Engineer: The target is RNA 2',3'-cyclic phosphodiesterase from Burkholderiales, possibly one domain of it: MQTESSDGTSPARLFVGLWPDETVRDALFACAERWTWPPGARRVPRNKLHLTLFFLGAVPRERVAALEQGLALPAADGFELQLQRAEVWPNEVAVLRPLAVPPGLQLLHERLHGALAELGIAPSRERWLPHLTLARRARWAVPCDARPPIRWAVRGHALIESTPSSAYRVLREYR

The starting design is a 68-residue minibinder: QYDFEPYLADFKKWSKEDLISFAERLVKQFKDEGMDKEYIKETIKILQEAAEDMPDPDEVKEKLKSLL

Structure prediction before any mutation:
């Protein structure tokens, strides 16, 4: 049995995140339309909207199958995420943040941290602050909170590849 | 409340079309959010200050005032 890499040495650029359904994507897009964007802001395309749990970086393609299997977690109840607080961060990223971090989201993040550690991937020690990016290069954007909050029934996480063409490809959704 | 004074140097670098478009969107956003009229007026005054260095500054200032 061999890896599916083509002798190519192009690693997969991966992240683990929450992947919105179409209804949530519509609400996020409508919210972003209410902001005032400066010239040069780079809005995140509708089909790339997500909430990142872990950046994995470059992963050798021969490791992807094991990673995919190792990120399957024991069944857990879903939870509701409510995105409302609009901010522009010092790195010029425009975001929506949840009103509160649901316990289910915190638990999911902790379980994924442990799963990644068992797979030999050392997650960053930096403090995780859950957010959904709406735009980059948004230094002078004037934020507009989501009113009412955007309600997102989260049923699981996803493993996503950021391809060289800048498209995102969902490798697996977990429930 | 937003403090637009730090934005002023960058506003002065924008084209008049970009400044007017930004102002149009901003005033609409603030009215939709129910912002106080005086706050919106003060914001327009800051944008008018940026317009002083633009071509046809009186025309740009008048357009900005008309958004109120």
């Amino acid at each position: 049995m061999q890896t599916e890499s083509s002798d190519g040495t192009s690693p997969a650029r991966l992240f683990v995140g929450l992947w919105p359904d179409e209804t949530v994507r519509d609400a996020l897009f409508a919210c972003a339309e209410r902001w005032t964007w400066p010239p040069g802001a780079r809005r995140v395309p509708r089909n790339k909207l997500h909430l990142t749990l872990f950046f994995l970086g470059a992963v050798p393609r021969e490791r992807v199958a094991a990673l995919e299997q190792g990120l399957a977690l024991p069944a857990a109840d879903g939870f509701e995420l409510q995105l409302q607080r609009a901010e522009v961060w010092p790195n010029e990223v425009a975001v929506l943040r949840p009103l509160a971090v649901p316990p289910g989201l915190q638990l999911l993040h902790e379980r994924l941290h442990g799963a990644l550690a068992e797979l030999g991937i050392a997650p960053s020690r930096e403090r995780w602050l859950p957010h959904l990016t709406l735009a980059r290069r948004a230094r002078w954007a004037v934020p507009c909170d989501a009113r009412p909050p955007i309600r997102w029934a989260v049923r699981g996480h996803a493993l996503i590849e950021s391809t060289p063409s800048s498209a995102y490809r969902v490798l697996r959704e977990y429930r | 409340q937003y403090d637009f004074e730090p934005y002023l140097a960058d506003f002065k670098k924008w084209s008049k079309e970009d400044l007017i478009s930004f102002a149009e969107r901003l005033v609409k956003q603030f009215k939709d959010e129910g912002m106080d009229k005086e706050y919106i007026k003060e914001t327009i005054k800051i944008l008018q200050e940026a317009a002083e260095d633009m071509p046809d500054p009186d025309e740009v200032k008048e357009k900005l005032k008309s958004l109120l």

Where does it sit?

Analyst: Against two mostly loop stretches of the target, Arg34 to Pro39 and Arg139 to Cys144, using mainly its first two helices. All structures and binding outcomes here come from computational prediction, not experiment.

Engineer: W14R replaces a binder loop tryptophan resting on target Pro38 and Pro39. Does it compromise binding relative to the starting design?

Analyst: Yes, severely, in the prediction. No reliable bound arrangement emerges. Prolines pair well with a flat aromatic face, which a flexible, charged arginine probably cannot replace.

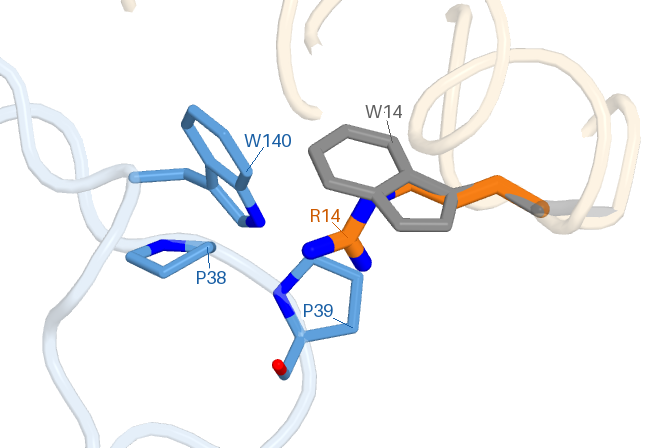
W14R overlaid on the earlier pose near target Pro38, Pro39 and Trp140, with the old side chain gray, the new one orange and target residues blue. These views use one predicted model apiece and draw its polar contacts as dashes; the text counts only contacts that most of the models share.

Engineer: Phe22, in the binder's second helix, lies against target Thr36, Trp37 and Pro38. Could F22I weaken the interaction?

Analyst: Yes, it likely weakens it greatly, and the binder's placement becomes uncertain. Isoleucine is hydrophobic too, but may lack the reach and breadth to cover this patch.

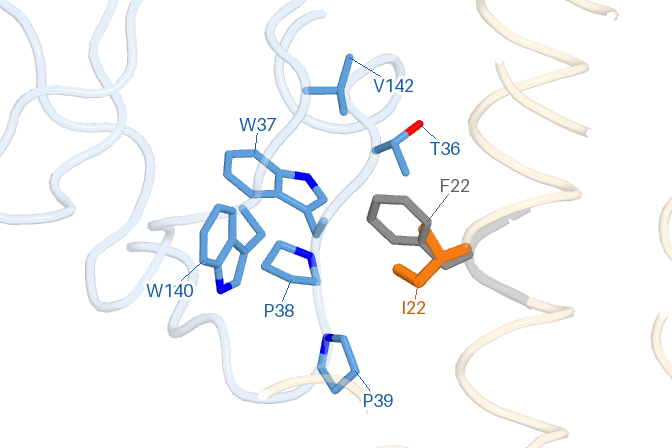
F22I overlaid on the earlier pose near target Thr36, Trp37 and Pro38.

Engineer: Leu26, a turn further along, touches target Thr36 and Val142. Before I put L26A on the order sheet, does it hurt binding?

Analyst: No, it is predicted to help, and becomes the running best. Ala26 gives up Val142 but stays against Thr36, now hydrogen-bonding to it through the backbone. Binder Tyr2 also engages target Trp140 and Ala141, and binder Gln29 packs against Val142. Less bulk may let the helix settle closer.

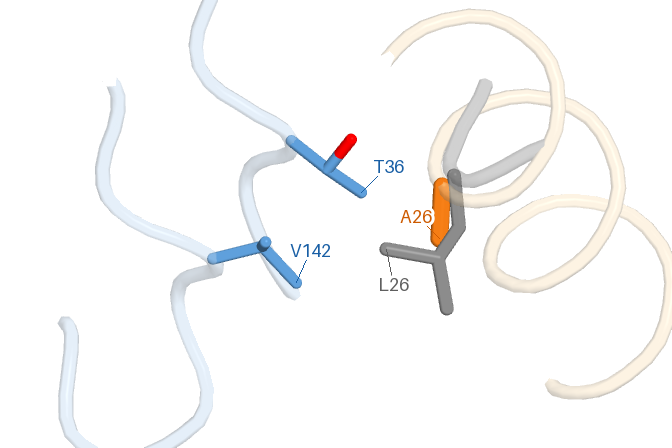
L26A beside target Thr36 and Val142.

Engineer: Binder Arg25 contacts target Thr36 and the Trp35 backbone. Binder Gln29 rests against Trp35 and Val142, hydrogen-bonding to Thr36 and the backbones of Thr36, Val142 and Pro143. Rate R25S+Q29M as positive, negative or null for affinity.

Analyst: Strongly negative, most likely, with no dependable model of the complex. Methionine cannot reproduce glutamine's amide hydrogen bonds, though this trial alone cannot separate the two mutations.

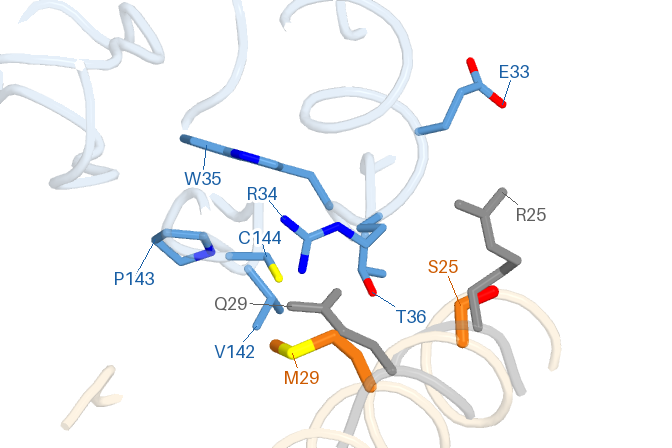
R25S+Q29M near target Trp35, Thr36, Val142 and Pro143.

Engineer: Phe11, in the binder's first helix, touches target Trp140. Tell me whether F11W leaves binding better or worse than the running best.

Analyst: Much worse, as modelled. The binder finds no convincing position. The larger ring may crowd Trp140 or disturb the binder's own packing.

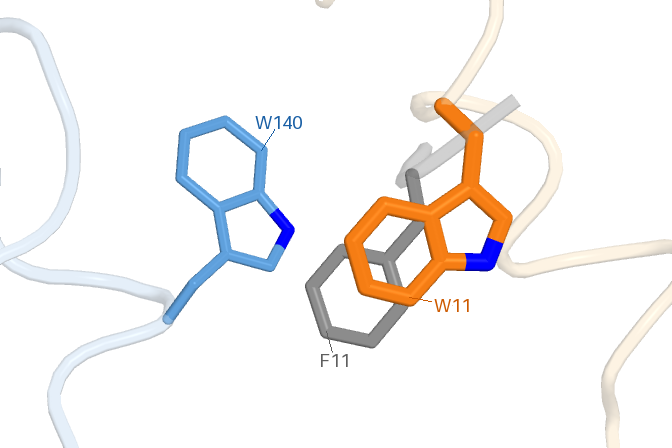
F11W overlaid on the earlier pose beside target Trp140.

Engineer: Does R25S alone, removing that arginine beside target Trp35 and Thr36, compromise binding?

Analyst: No, it is a predicted improvement and joins L26A in the running best. Ser25 loses the bond to Trp35, keeps the packing and backbone bond with Thr36, and adds a side-chain hydrogen bond to it. A short hydroxyl seems well suited to so close a threonine. This also points to Q29M as the problem in the earlier pair.

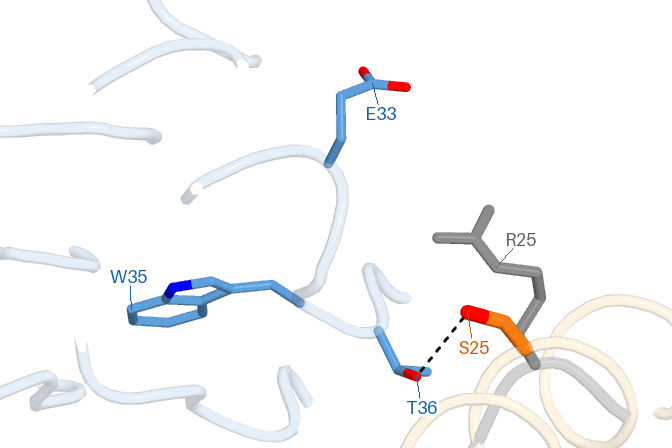
R25S near target Glu33, Trp35 and Thr36.

Engineer: Binder Tyr2, in the opening loop, hydrogen-bonds to the target's Trp140 backbone and lies along Ala141, Val142 and Pro143. Ser25 holds Thr36. Could Y2I+S25L weaken the interaction?

Analyst: Yes, it should weaken it considerably. Ile2 retains only Val142 and Pro143, Leu25 only the backbone bond to Thr36, and binder Ala26 loses its own bond to Thr36. Leucine may hinder the close approach there, but either mutation could contribute.

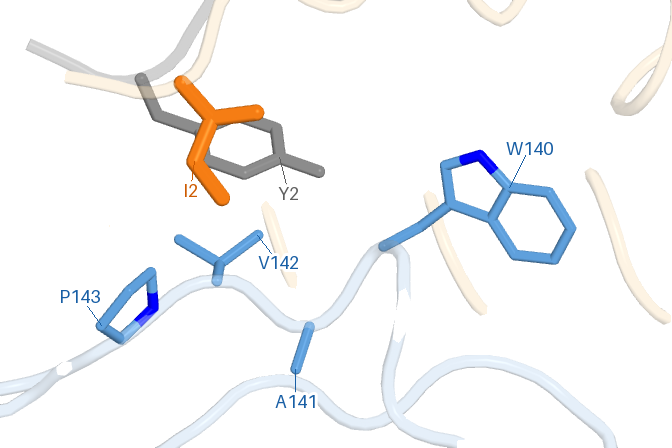
Y2I, from Y2I+S25L, beside target Trp140, Ala141, Val142 and Pro143.

Engineer: Ala9, in the binder's first helix, has no persistent target contact, while Gln29 bridges both target loops. Before I order A9E+Q29L, does it hurt binding?

Analyst: Yes, predicted binding suffers badly. Glu9 stays off the target. Leu29 touches Val142 and Cys144 but makes none of glutamine's hydrogen bonds, a plausible cause. A new salt bridge from binder Glu33 to target Arg34 does not rescue it.

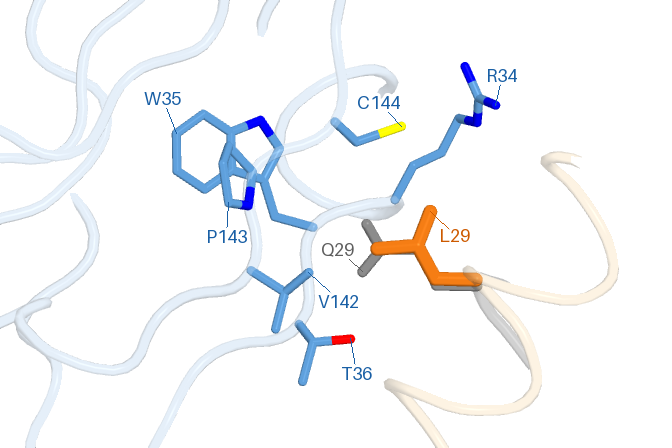
Q29L, from A9E+Q29L, near target Thr36, Val142, Pro143 and Cys144.

Engineer: Rate Q29L alone for affinity, again replacing the amide bonded to target Thr36, Val142 and Pro143.

Analyst: Heavily negative, most likely, so A9E is not needed to explain the loss. Leucine again lies against Val142 and Cys144, and binder Glu33 pairs with target Arg34 and Arg147. Together with the methionine result, this suggests the exposed loop backbones need a polar partner.

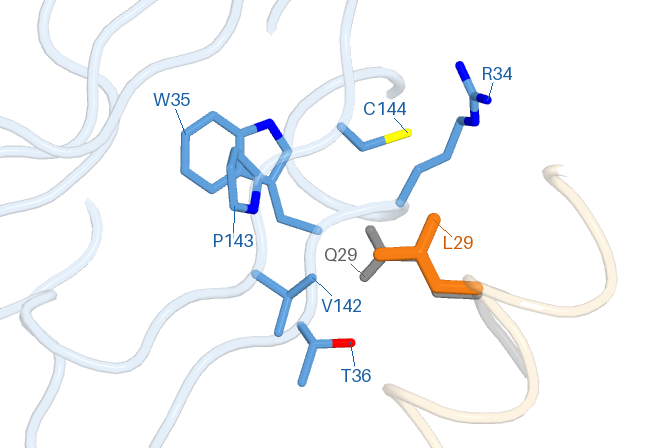
Q29L alone near target Thr36, Val142, Pro143 and Cys144.

Engineer: Binder Glu33, in the second helix, only grazes target Pro143 and Cys144. Is binding better or worse with E33I?

Analyst: Far worse, by the prediction. Ile33 makes no lasting target contact, and losing so faint a touch hardly explains the drop. Negative charge near the target's arginines might matter, but that is conjecture.

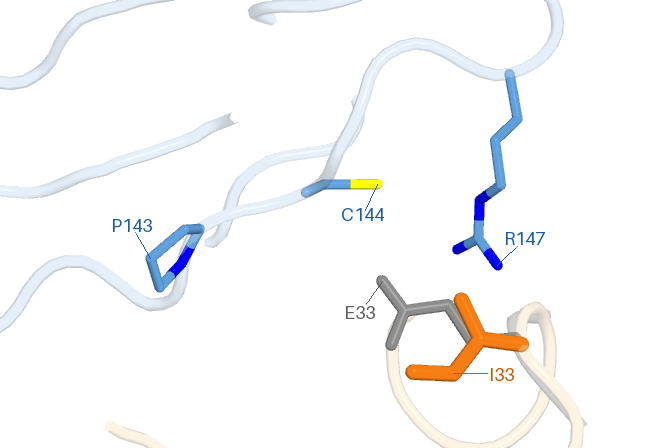
E33I near target Pro143, Cys144 and Arg147.

Engineer: Asp10, in the binder's first helix, forms a salt bridge with target Arg139 and both hydrogen-bonds to and rests against Trp140. Does D10W compromise binding?

Analyst: Yes, the predicted loss is large, and no trustworthy bound structure results. Tryptophan removes a carboxylate that can complement both arginine's charge and the indole NH, and its bulk may not fit.

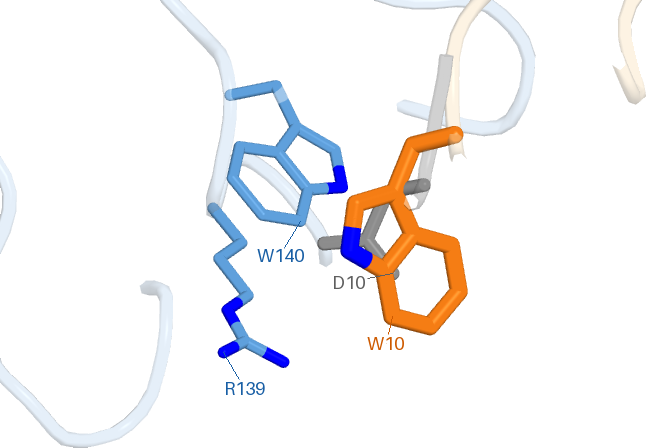
D10W overlaid on the earlier pose near target Arg139 and Trp140.

Engineer: Binder Ile20 and Asp58, in the second and fourth helices, make no regular contact with the target. Could I20L+D58E weaken the interaction?

Analyst: Unlikely; it should stay similar. Both replacements are conservative and neither engages the target. The running best is unchanged.

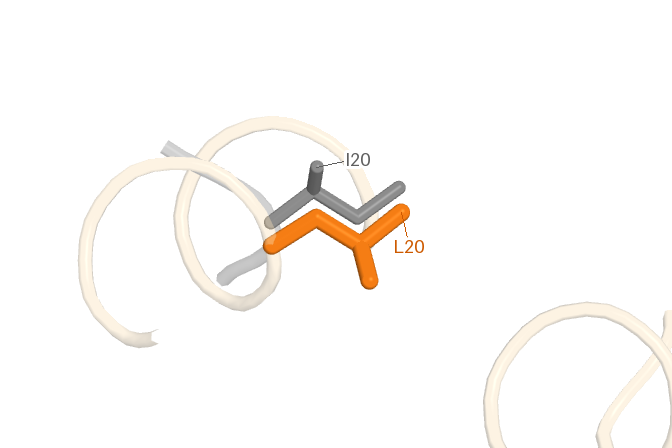
I20L, from I20L+D58E, with no target residue close enough to draw.

Engineer: F22W enlarges the binder ring lying on target Thr36, Trp37 and Pro38. Before I order it, does it hurt binding?

Analyst: Yes, modelled binding suffers, though less than with isoleucine. Trp22 keeps Thr36 but trades Trp37 and Pro38 for Val142 and a hydrogen bond to the Trp140 backbone. Binder Phe11 also loses target Trp140, and binder Gln29 loses Trp35. The larger ring seems to sit differently and unsettle its neighbours.

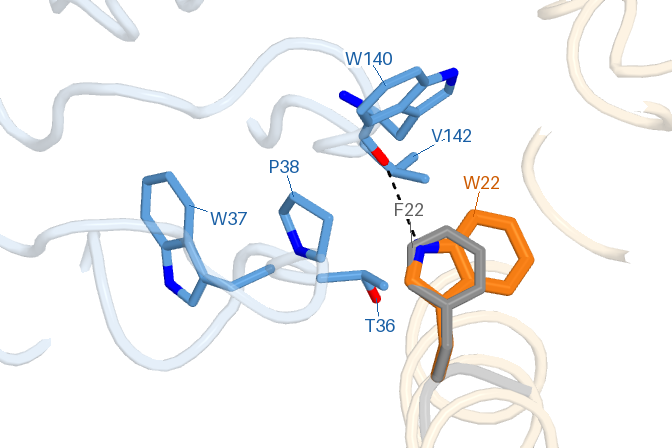
F22W among target Thr36, Trp37, Pro38, Trp140 and Val142.

Engineer: Rate F22L for affinity, replacing the same phenylalanine over target Thr36 to Pro38.

Analyst: Sharply negative, most likely; the model cannot place the binder with confidence. Both aliphatic replacements fare very poorly and tryptophan also falls short, so this patch appears to want a ring of phenylalanine's size.

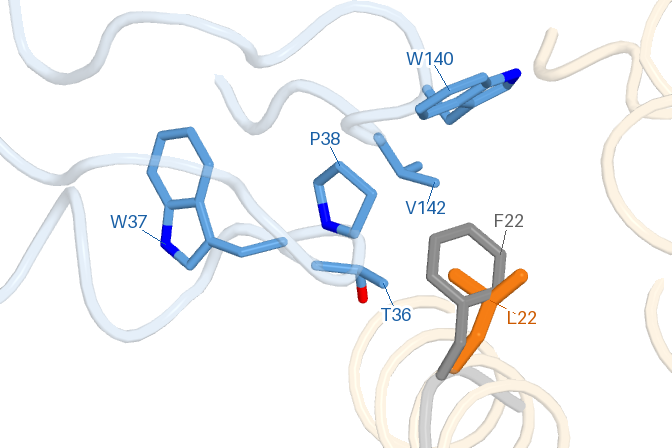
F22L overlaid on the earlier pose near target Thr36, Trp37 and Pro38.

Engineer: Binder Tyr2 runs along target Trp140 to Pro143, and Tyr7, in the first helix, leans on Trp140. Tell me whether Y2I+Y7A leaves binding better or worse than the running best.

Analyst: Better, as predicted, and both are kept. Ile2 holds Val142 and Pro143 but loses Ala141 and the Trp140 backbone bond. Ala7 still touches Trp140 and binder Pro6 joins it, while binder Phe11 and Trp14 lose contact with it. Trp140 may nestle differently against the trimmed helix, but neither mutation is tested alone. Since Ile2 is tolerated here, S25L looks the likelier cause of the earlier pair's decline.

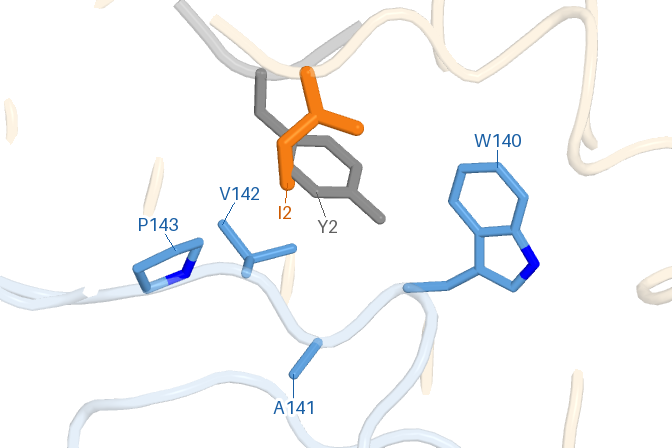
Y2I, from Y2I+Y7A, beside target Trp140, Ala141, Val142 and Pro143.

Engineer: Which design is best overall?

Analyst: The one carrying Y2I+Y7A+R25S+L26A, predicted to bind far better than the start, with a confidently modelled interface: QIDFEPALADFKKWSKEDLISFAESAVKQFKDEGMDKEYIKETIKILQEAAEDMPDPDEVKEKLKSLL

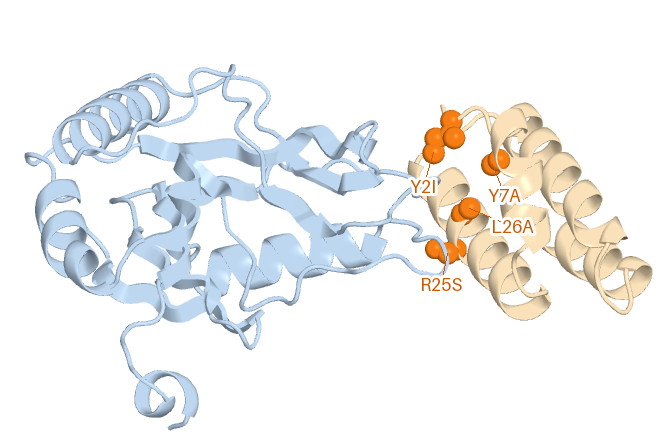
The final complex, target pale blue and binder pale orange, with side chains that differ from the start as orange spheres.

Engineer: What does this target want from a binder?

Analyst: The predictions favor aromatics over the target's Thr36 to Pro39 stretch, namely binder Phe22 and Trp14. They favor small residues against target Thr36, with Ser25 offering a hydroxyl and Ala26 leaving room, and the Gln29 amide linking both target loops. Around target Trp140 they favor the binder's Asp10 carboxylate and compact Pro6 and Ala7, while binder Ile2 and Phe30 supply nonpolar cover for target Val142.

They argue against hydrophobic replacements for binder Gln29, Asp10 and Glu33, and probably Ser25. They also disfavor arginine at binder position 14, tryptophan at 11, and either an aliphatic side chain or a larger ring at 22.